# Side-chain substitutions in a minibinder against GreA

The target is GreA, a bacterial transcription elongation factor. The site combines a largely charged helical face with a neighbouring region of strands and loops, where hydrophobic side chains lie beside an acidic loop.

Target sequence: MFDFEPDRIYLTESGYRQLEAELKRLQTVERARIAEEFRVYKEHGEFSSEDTELESLKSELAFVEARILELRNVLQNAIIVREADIPTDRVGIGSVVTIEEVDTGARKQFRIVGAMEADPEQQKLSYQAPVARALLGHREGEEVEVTLPKGTVHYRIVKIEK

The binder has 89 residues and three helices.

Starting sequence: MIEIILRKAKGVIMKIQKLFEDYGLNYSDGEGGKLNEEFLELVREYKEIDKEYYKSSPKDKKKRKEILKKIKKLLKALEKFEKKLIKAL

This is the structural model for those sequences.
Amino acid sequence: MFDFEPDRIYLTESGYRQLEAELKRLQTVERARIAEEFRVYKEHGEFSSEDTELESLKSELAFVEARILELRNVLQNAIIVREADIPTDRVGIGSVVTIEEVDTGARKQFRIVGAMEADPEQQKLSYQAPVARALLGHREGEEVEVTLPKGTVHYRIVKIEK
Amino acid sequence: MIEIILRKAKGVIMKIQKLFEDYGLNYSDGEGGKLNEEFLELVREYKEIDKEYYKSSPKDKKKRKEILKKIKKLLKALEKFEKKLIKAL
Repeated sequence: MFDFEPDRIYLTESGYRQLEAELKRLQTVERARIAEEFRVYKEHGEFSSEDTELESLKSELAFVEARILELRNVLQNAIIVREADIPTDRVGIGSVVTIEEVDTGARKQFRIVGAMEADPEQQKLSYQAPVARALLGHREGEEVEVTLPKGTVHYRIVKIEK
Repeated sequence: MIEIILRKAKGVIMKIQKLFEDYGLNYSDGEGGKLNEEFLELVREYKEIDKEYYKSSPKDKKKRKEILKKIKKLLKALEKFEKKLIKAL
């Protein structure tokens, strides 16, 4: 699963399930809540002193509907990287990678995930990040050069896991 | 209202994370490392508030008011941190 199209959206299986759960919550819980707030507003709207409550409700609905559309598009078009398809002989989307900065010996470990799944506390790095892009397709023991805004850094791939 | 602000806060967190990723700061021991730890504290706070909201009853207005206050404060802290990070870059 290392021959991927850079313009396509990729998700891990767990990322897909998380977005799916968010979509269902927006479609069921949030829509119902906003509909109820509109109903309450209509009961008192003729005596309301401010149109800003209506504008706030409209803005909130617009946010929810836009997010629903985004999630539907992502879930419909994303290429799902299944656990069985995560390579073990090279870095792929879904891989857990341990790298070492050649000049300092500093080590870091992270899982390469879809951009919408990035989570700094869980060490989940987007496959679109410069470091991840440089690592994709490479094998254990290989060195990669990563060009960052403040300079070039060299990393060695120490370990690749699922 | 709480959901919208939580989503805004998540959006700011994702923008900050992208800056760290784009500049490779996650892998630095110096000033970048200190900024990353500061950021992670804010992320942990976000996750705690999100969990608290998810567990709360819509009928518990006192609890929901507390959560709203917390997330509004956190959103401001996140926006301030984003500006601080951009200046440091």

All structures and binding outcomes here are computer predictions, not measurements. Each mutant is made from, and compared with, the incumbent, meaning the best design so far.

## 1. K to F at position 8

In the binder's first helix, K8 rests against target F63. With phenylalanine, predicted binding is essentially unchanged, and lysine stays. The new ring finds no steady partner, so a nearby aromatic does not guarantee stacking.

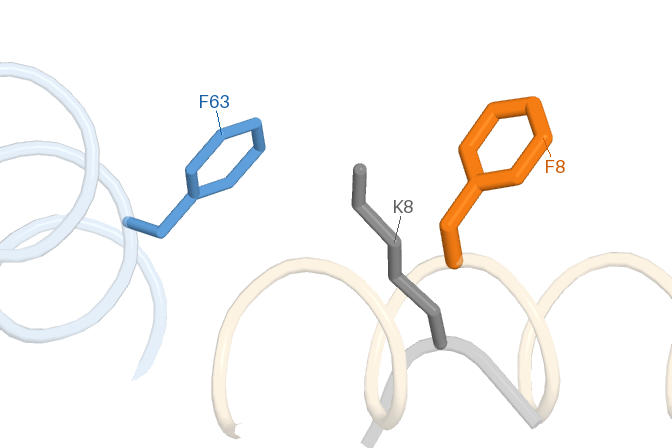
K to F at position 8 beside target F63, with the old side chain gray, the new one orange and target residues blue. Each close-up shows one of several predicted models, with close polar atoms joined by dashes; the text counts only contacts that most of the models share.

## 2. D to V at position 22

D22, also in the first helix, only grazes target P130, L148 and P149. The mutant scores far below the incumbent and is dropped. It cannot be placed reliably on GreA, a loss that aspartate's sparse contacts do not explain.

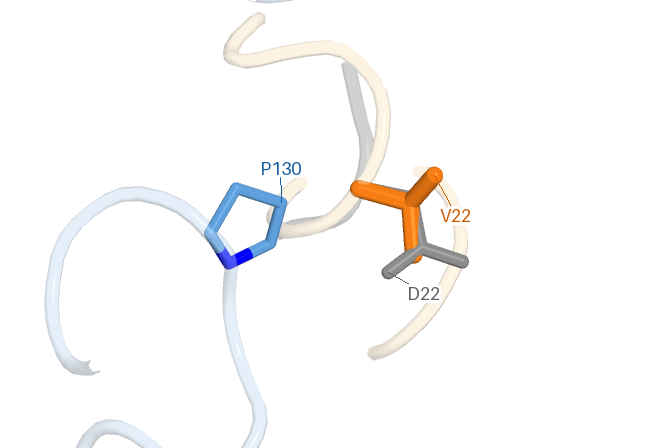
D to V at position 22, overlaid on the incumbent's pose near target P130.

## 3. K to L at position 47

From the binder's second helix, K47 forms salt bridges with target D119 and E121. Computed binding goes down sharply with leucine, so lysine is retained. No convincing complex emerges, probably because a neutral hydrocarbon cannot replace the positive charge facing this acidic loop.

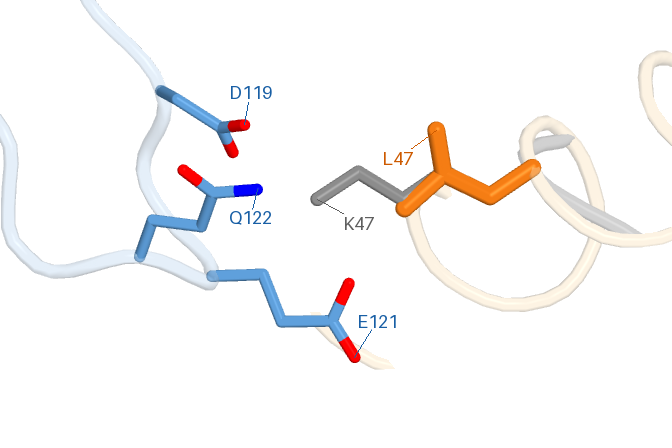
K to L at position 47, overlaid on the incumbent's pose with target D119, E121 and Q122.

## 4. F to Y at position 39

F39, in the second helix, lies against target P120. Tyrosine scores level with the incumbent and is not adopted. Its ring still meets the proline, suggesting that the added hydroxyl is tolerated but contributes little.

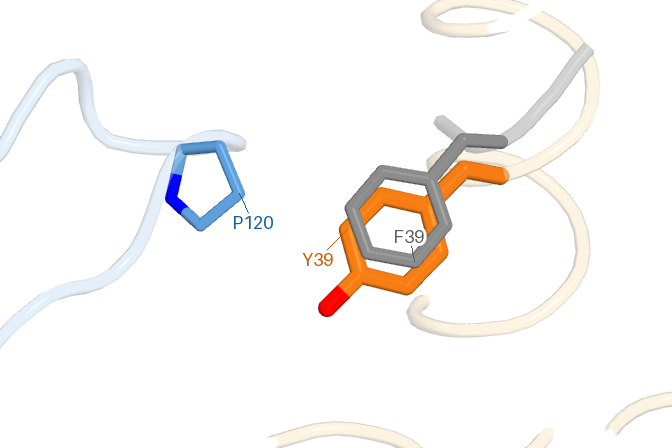
F to Y at position 39 beside target P120.

## 5. E to M at position 21

The binder's E21 reaches from the first helix to target L125 and A129. Methionine is predicted to be very harmful and is rejected. No reliable binding mode remains. Although both neighbours are nonpolar, the position may need glutamate's polar tip.

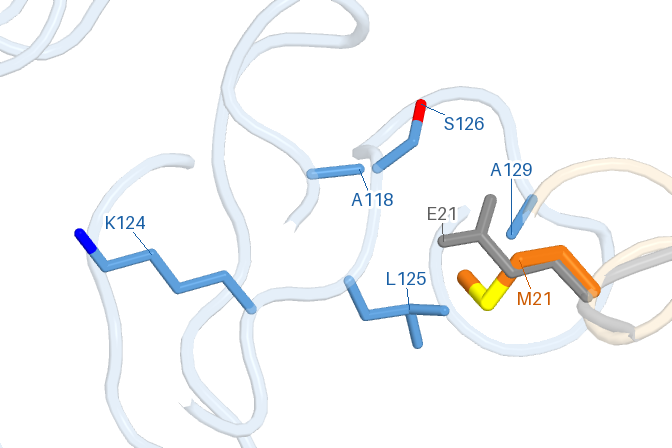
E to M at position 21, overlaid on the incumbent's pose with target A118, K124, L125, S126 and A129.

## 6. D to I at position 22

Isoleucine replaces the aspartate that skims target P130, L148 and P149. Predicted binding is greatly reduced, and aspartate stays. As with valine, the binder's placement becomes uncertain. Both replacements are hydrophobic and beta-branched, so lost polarity or a disturbed local backbone could be responsible.

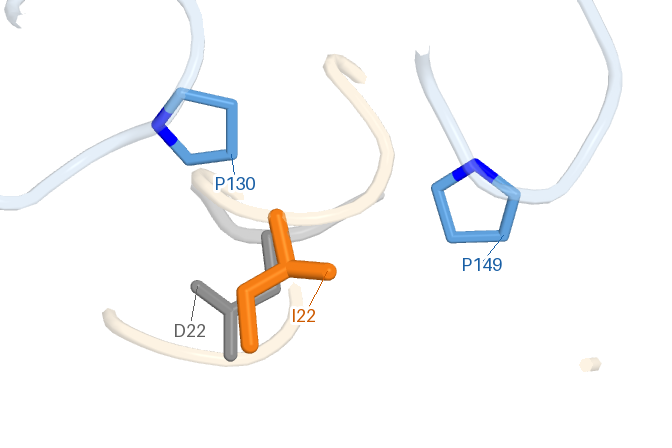
D to I at position 22, overlaid on the incumbent's pose near target P130 and P149.

## 7. I to N at position 4

Early in the first helix, I4 contacts target E60 and F63. Computed binding holds steady with asparagine, leaving the incumbent in place. The amide hydrogen-bonds to target S59, which may offset the lost packing.

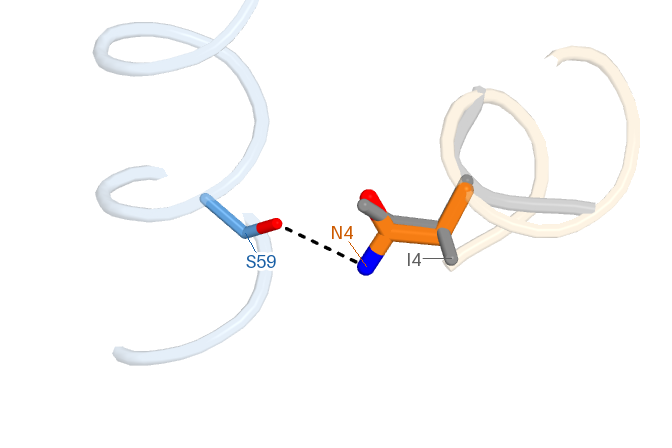
I to N at position 4 near target S59, with the old binder overlaid on the new pose.

## 8. Y to F at position 27

Y27, in the loop after the binder's first helix, sits against target K108, F110 and V131. The mutant scores above the incumbent and replaces it.

Phenylalanine keeps those partners and adds target I99 and L125. This mostly hydrophobic patch plausibly prefers a ring without a hydroxyl, which is costly to bury unpaired. Elsewhere, binder R64 gains a salt bridge to target E30.

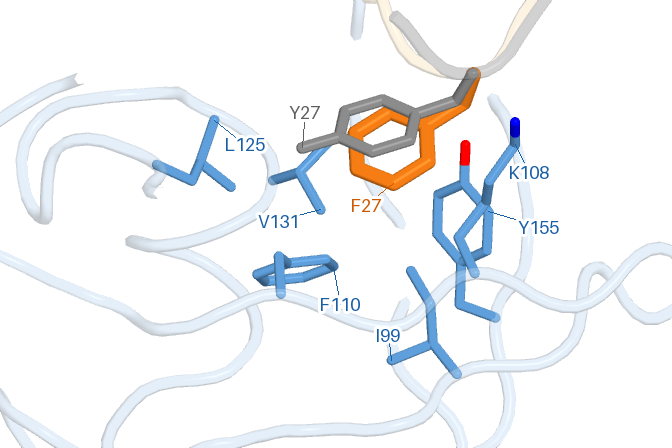
Y to F at position 27 among target I99, K108, F110, L125, V131 and Y155.

## 9. R to Y at position 7

In the incumbent's first helix, R7 forms a salt bridge with target E70 and lies against F63 and the similarly charged R67. Predicted binding is improved by tyrosine, which is carried forward.

The ring preserves the packing on target F63 and R67, while a hydrogen bond replaces the bridge to E70. The likely benefit is relief of repulsion between the two arginines without giving up contact.

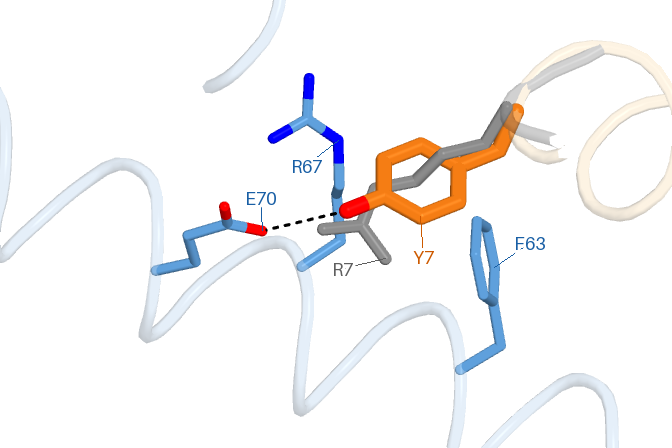
R to Y at position 7 with target F63, R67 and E70.

## 10. Y to N at position 23

Y23, late in the first helix, leans on target P149. Asparagine is predicted to be harmless but brings no gain, so tyrosine stays. The smaller residue only brushes target L148 and P149, suggesting that the ring's packing is dispensable.

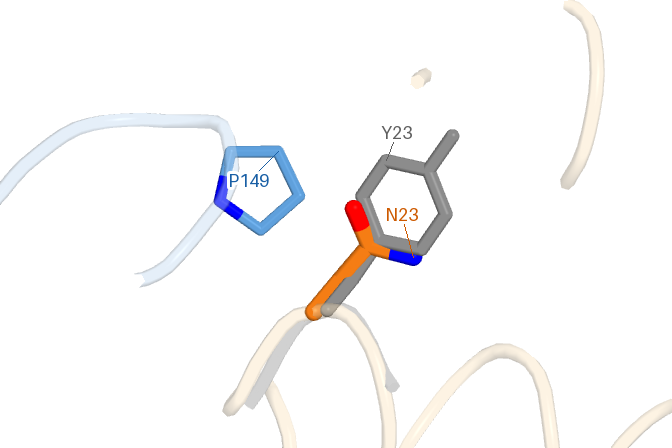
Y to N at position 23 beside target P149.

## 11. E to I at position 3

The binder's E3, in the first helix, pairs with target R25 and touches F63, while lying close to the acidic E22 and E30. Computed binding goes up, and this mutant becomes the incumbent.

Isoleucine packs against target E30 and E60. Binder Y7 also gains packing and a hydrogen bond with target E22, and binder Y53 meets target E30. Removing a negative charge from acidic surroundings seems to outweigh losing a salt bridge.

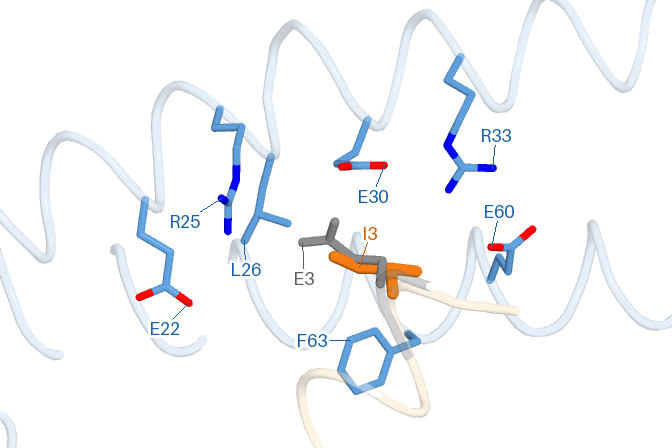
E to I at position 3 among target E22, R25, L26, E30, R33, E60 and F63.

## 12. A to W at position 88

A88, at the end of the third helix, has only marginal contact with target K150. Predicted binding is unchanged, and alanine remains. Tryptophan engages the lysine no further, probably because the position is too peripheral for bulk to matter.

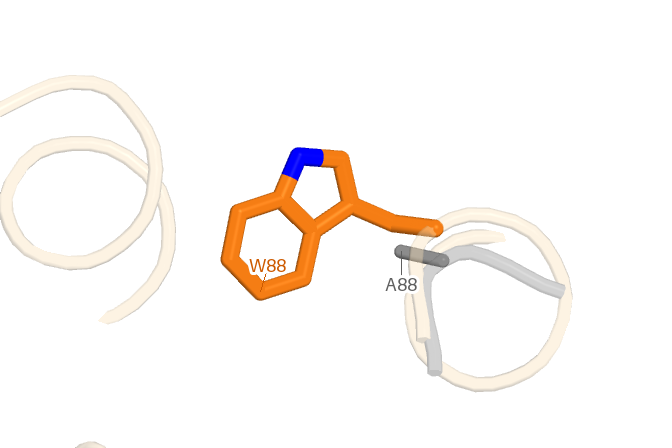
A to W at position 88, with no target residue near enough to be drawn.

## 13. Q to N at position 17

Q17, in the binder's first helix, contacts target P120. The substitution is predicted to be helpful and joins the incumbent. Asparagine touches the same proline, so the contacts do not explain the gain. A shorter amide may simply have less flexibility to lose on binding.

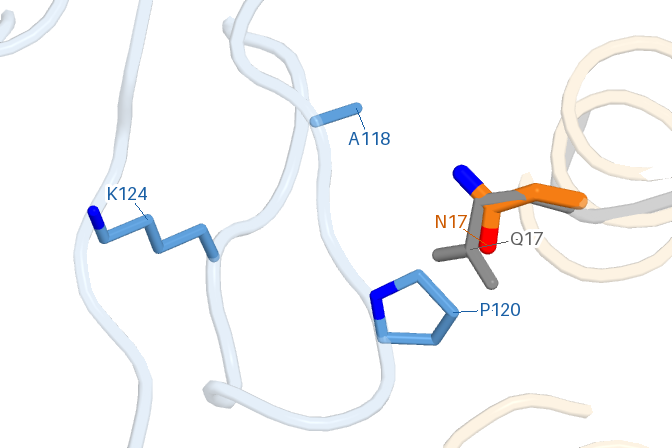
Q to N at position 17 with target A118, P120 and K124.

## 14. E to D at position 21

Binder E21 now hydrogen-bonds to the backbone of target S126, besides touching L125 and A129. Aspartate scores about the same, and glutamate is kept. Only the A129 contact survives the shortening, so an acidic group may matter more here than that particular hydrogen bond.

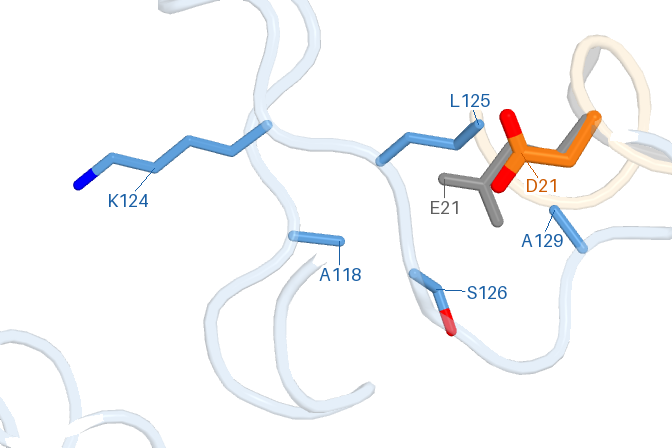
E to D at position 21 with target A118, K124, L125, S126 and A129.

## 15. E to Y at position 21

Tyrosine replaces the same glutamate, which contacts target L125, A129 and the S126 backbone. Predicted binding is reduced, and the mutant is set aside.

Of those partners the ring keeps only L125, and new packing elsewhere by binder M14 and K47 does not compensate. Taken with methionine and aspartate, this suggests a preference for a carboxylate, perhaps because target K124 is nearby.

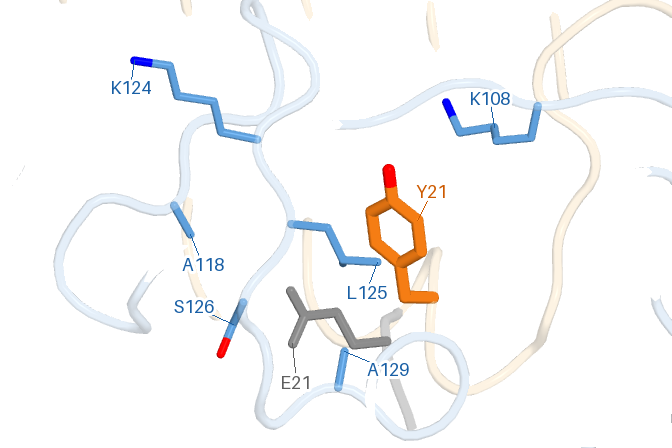
E to Y at position 21 with target K108, A118, K124, L125, S126 and A129.

## 16. I to V at position 4

In the incumbent, I4 lies across target S59, E60 and F63. Computed binding hardly moves, so isoleucine stays. Valine loses S59 but holds E60 and F63. Given the similar result with asparagine, this position appears permissive.

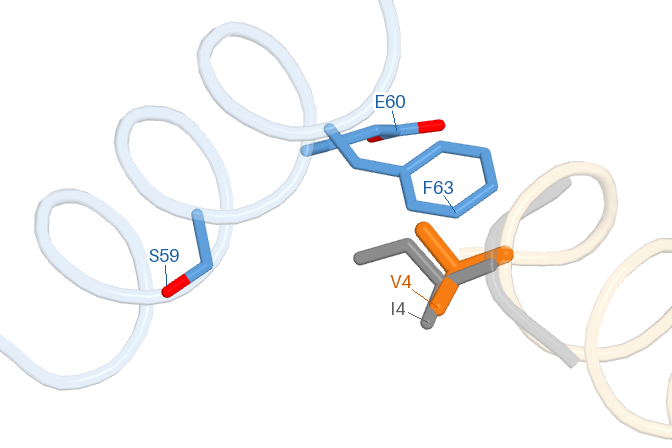
I to V at position 4 with target S59, E60 and F63.

## 17. M to W at position 14

Midway along the first helix, M14 makes glancing contact with target A115 and A118. The mutant scores on a par with the incumbent and is not kept.

Tryptophan merely skims A115. Binder K10 gains a salt bridge to target E22 but also approaches the positive target R67, effects that may cancel.

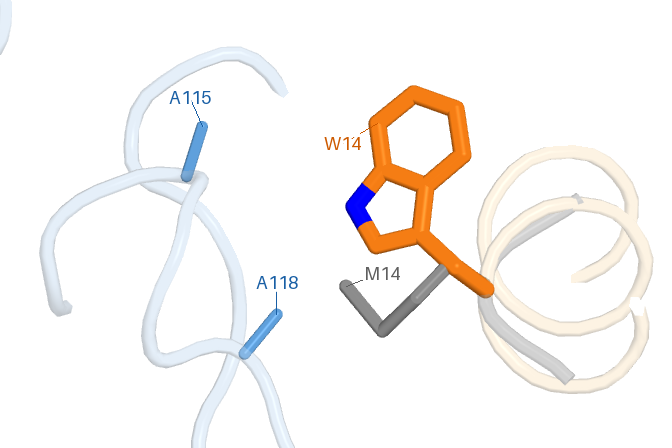
M to W at position 14 near target A115 and A118.

## 18. R to W at position 64

R64, in the binder's third helix, sits near another positive charge, target R33. Tryptophan is predicted to be neutral in effect, and the incumbent stands.

The indole rests against R33 and removes the charge pairing, yet these contacts yield no computed benefit. Water may already screen the two arginines from each other.

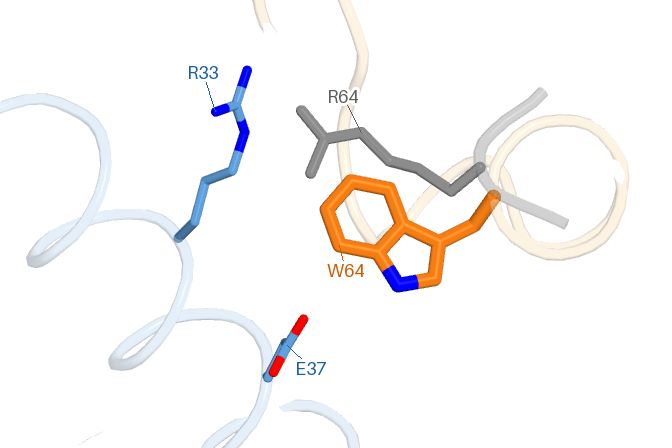
R to W at position 64 near target R33 and E37.

## The final design

The best design overall scores far above the start. It carries E to I at position 3, R to Y at position 7, Q to N at position 17 and Y to F at position 27.

Final sequence: MIIIILYKAKGVIMKINKLFEDYGLNFSDGEGGKLNEEFLELVREYKEIDKEYYKSSPKDKKKRKEILKKIKKLLKALEKFEKKLIKAL

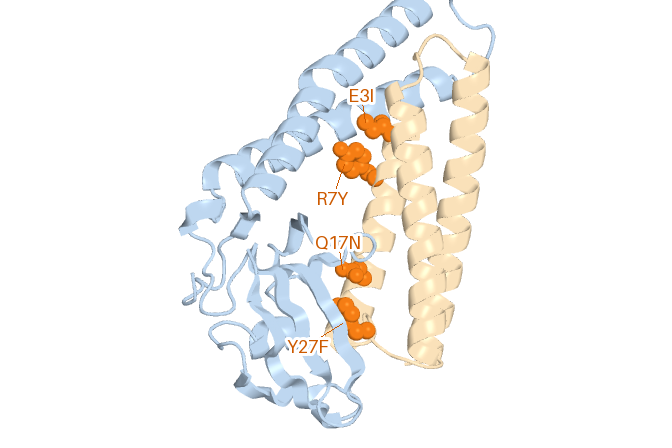
The final complex, with GreA pale blue, the binder pale orange and side chains that differ from the start as orange spheres.

## What GreA wants from a binder

On the target's helical face, the predictions favor uncharged packing residues at binder positions 3 and 7: isoleucine against target E30, and tyrosine spanning target E22, F63 and R67. A salt bridge there seems a poor bargain when it brings like charges together. Binder Y53, Y54 and P58 also contact this face, though they are untested.

On the hydrophobic patch around target F110, they favor phenylalanine over tyrosine at position 27. At the acidic loop, they favor positive charge: binder K47 bridges target D119 and E121, alongside the untested binder R44. Target P120 is met by binder N17, preferred to glutamine, by binder L40 and by either aromatic tried at position 39.

The predictions also favor an acidic residue at binder position 21 and aspartate at 22, however slight the latter's contacts look. Positions 4, 8, 14, 23, 64 and 88 tolerate the substitutions tried, with no computed reward for added bulk. The changes to avoid are hydrophobic or aromatic replacements like those tried for binder E21, D22 and K47, all of which reduce predicted binding.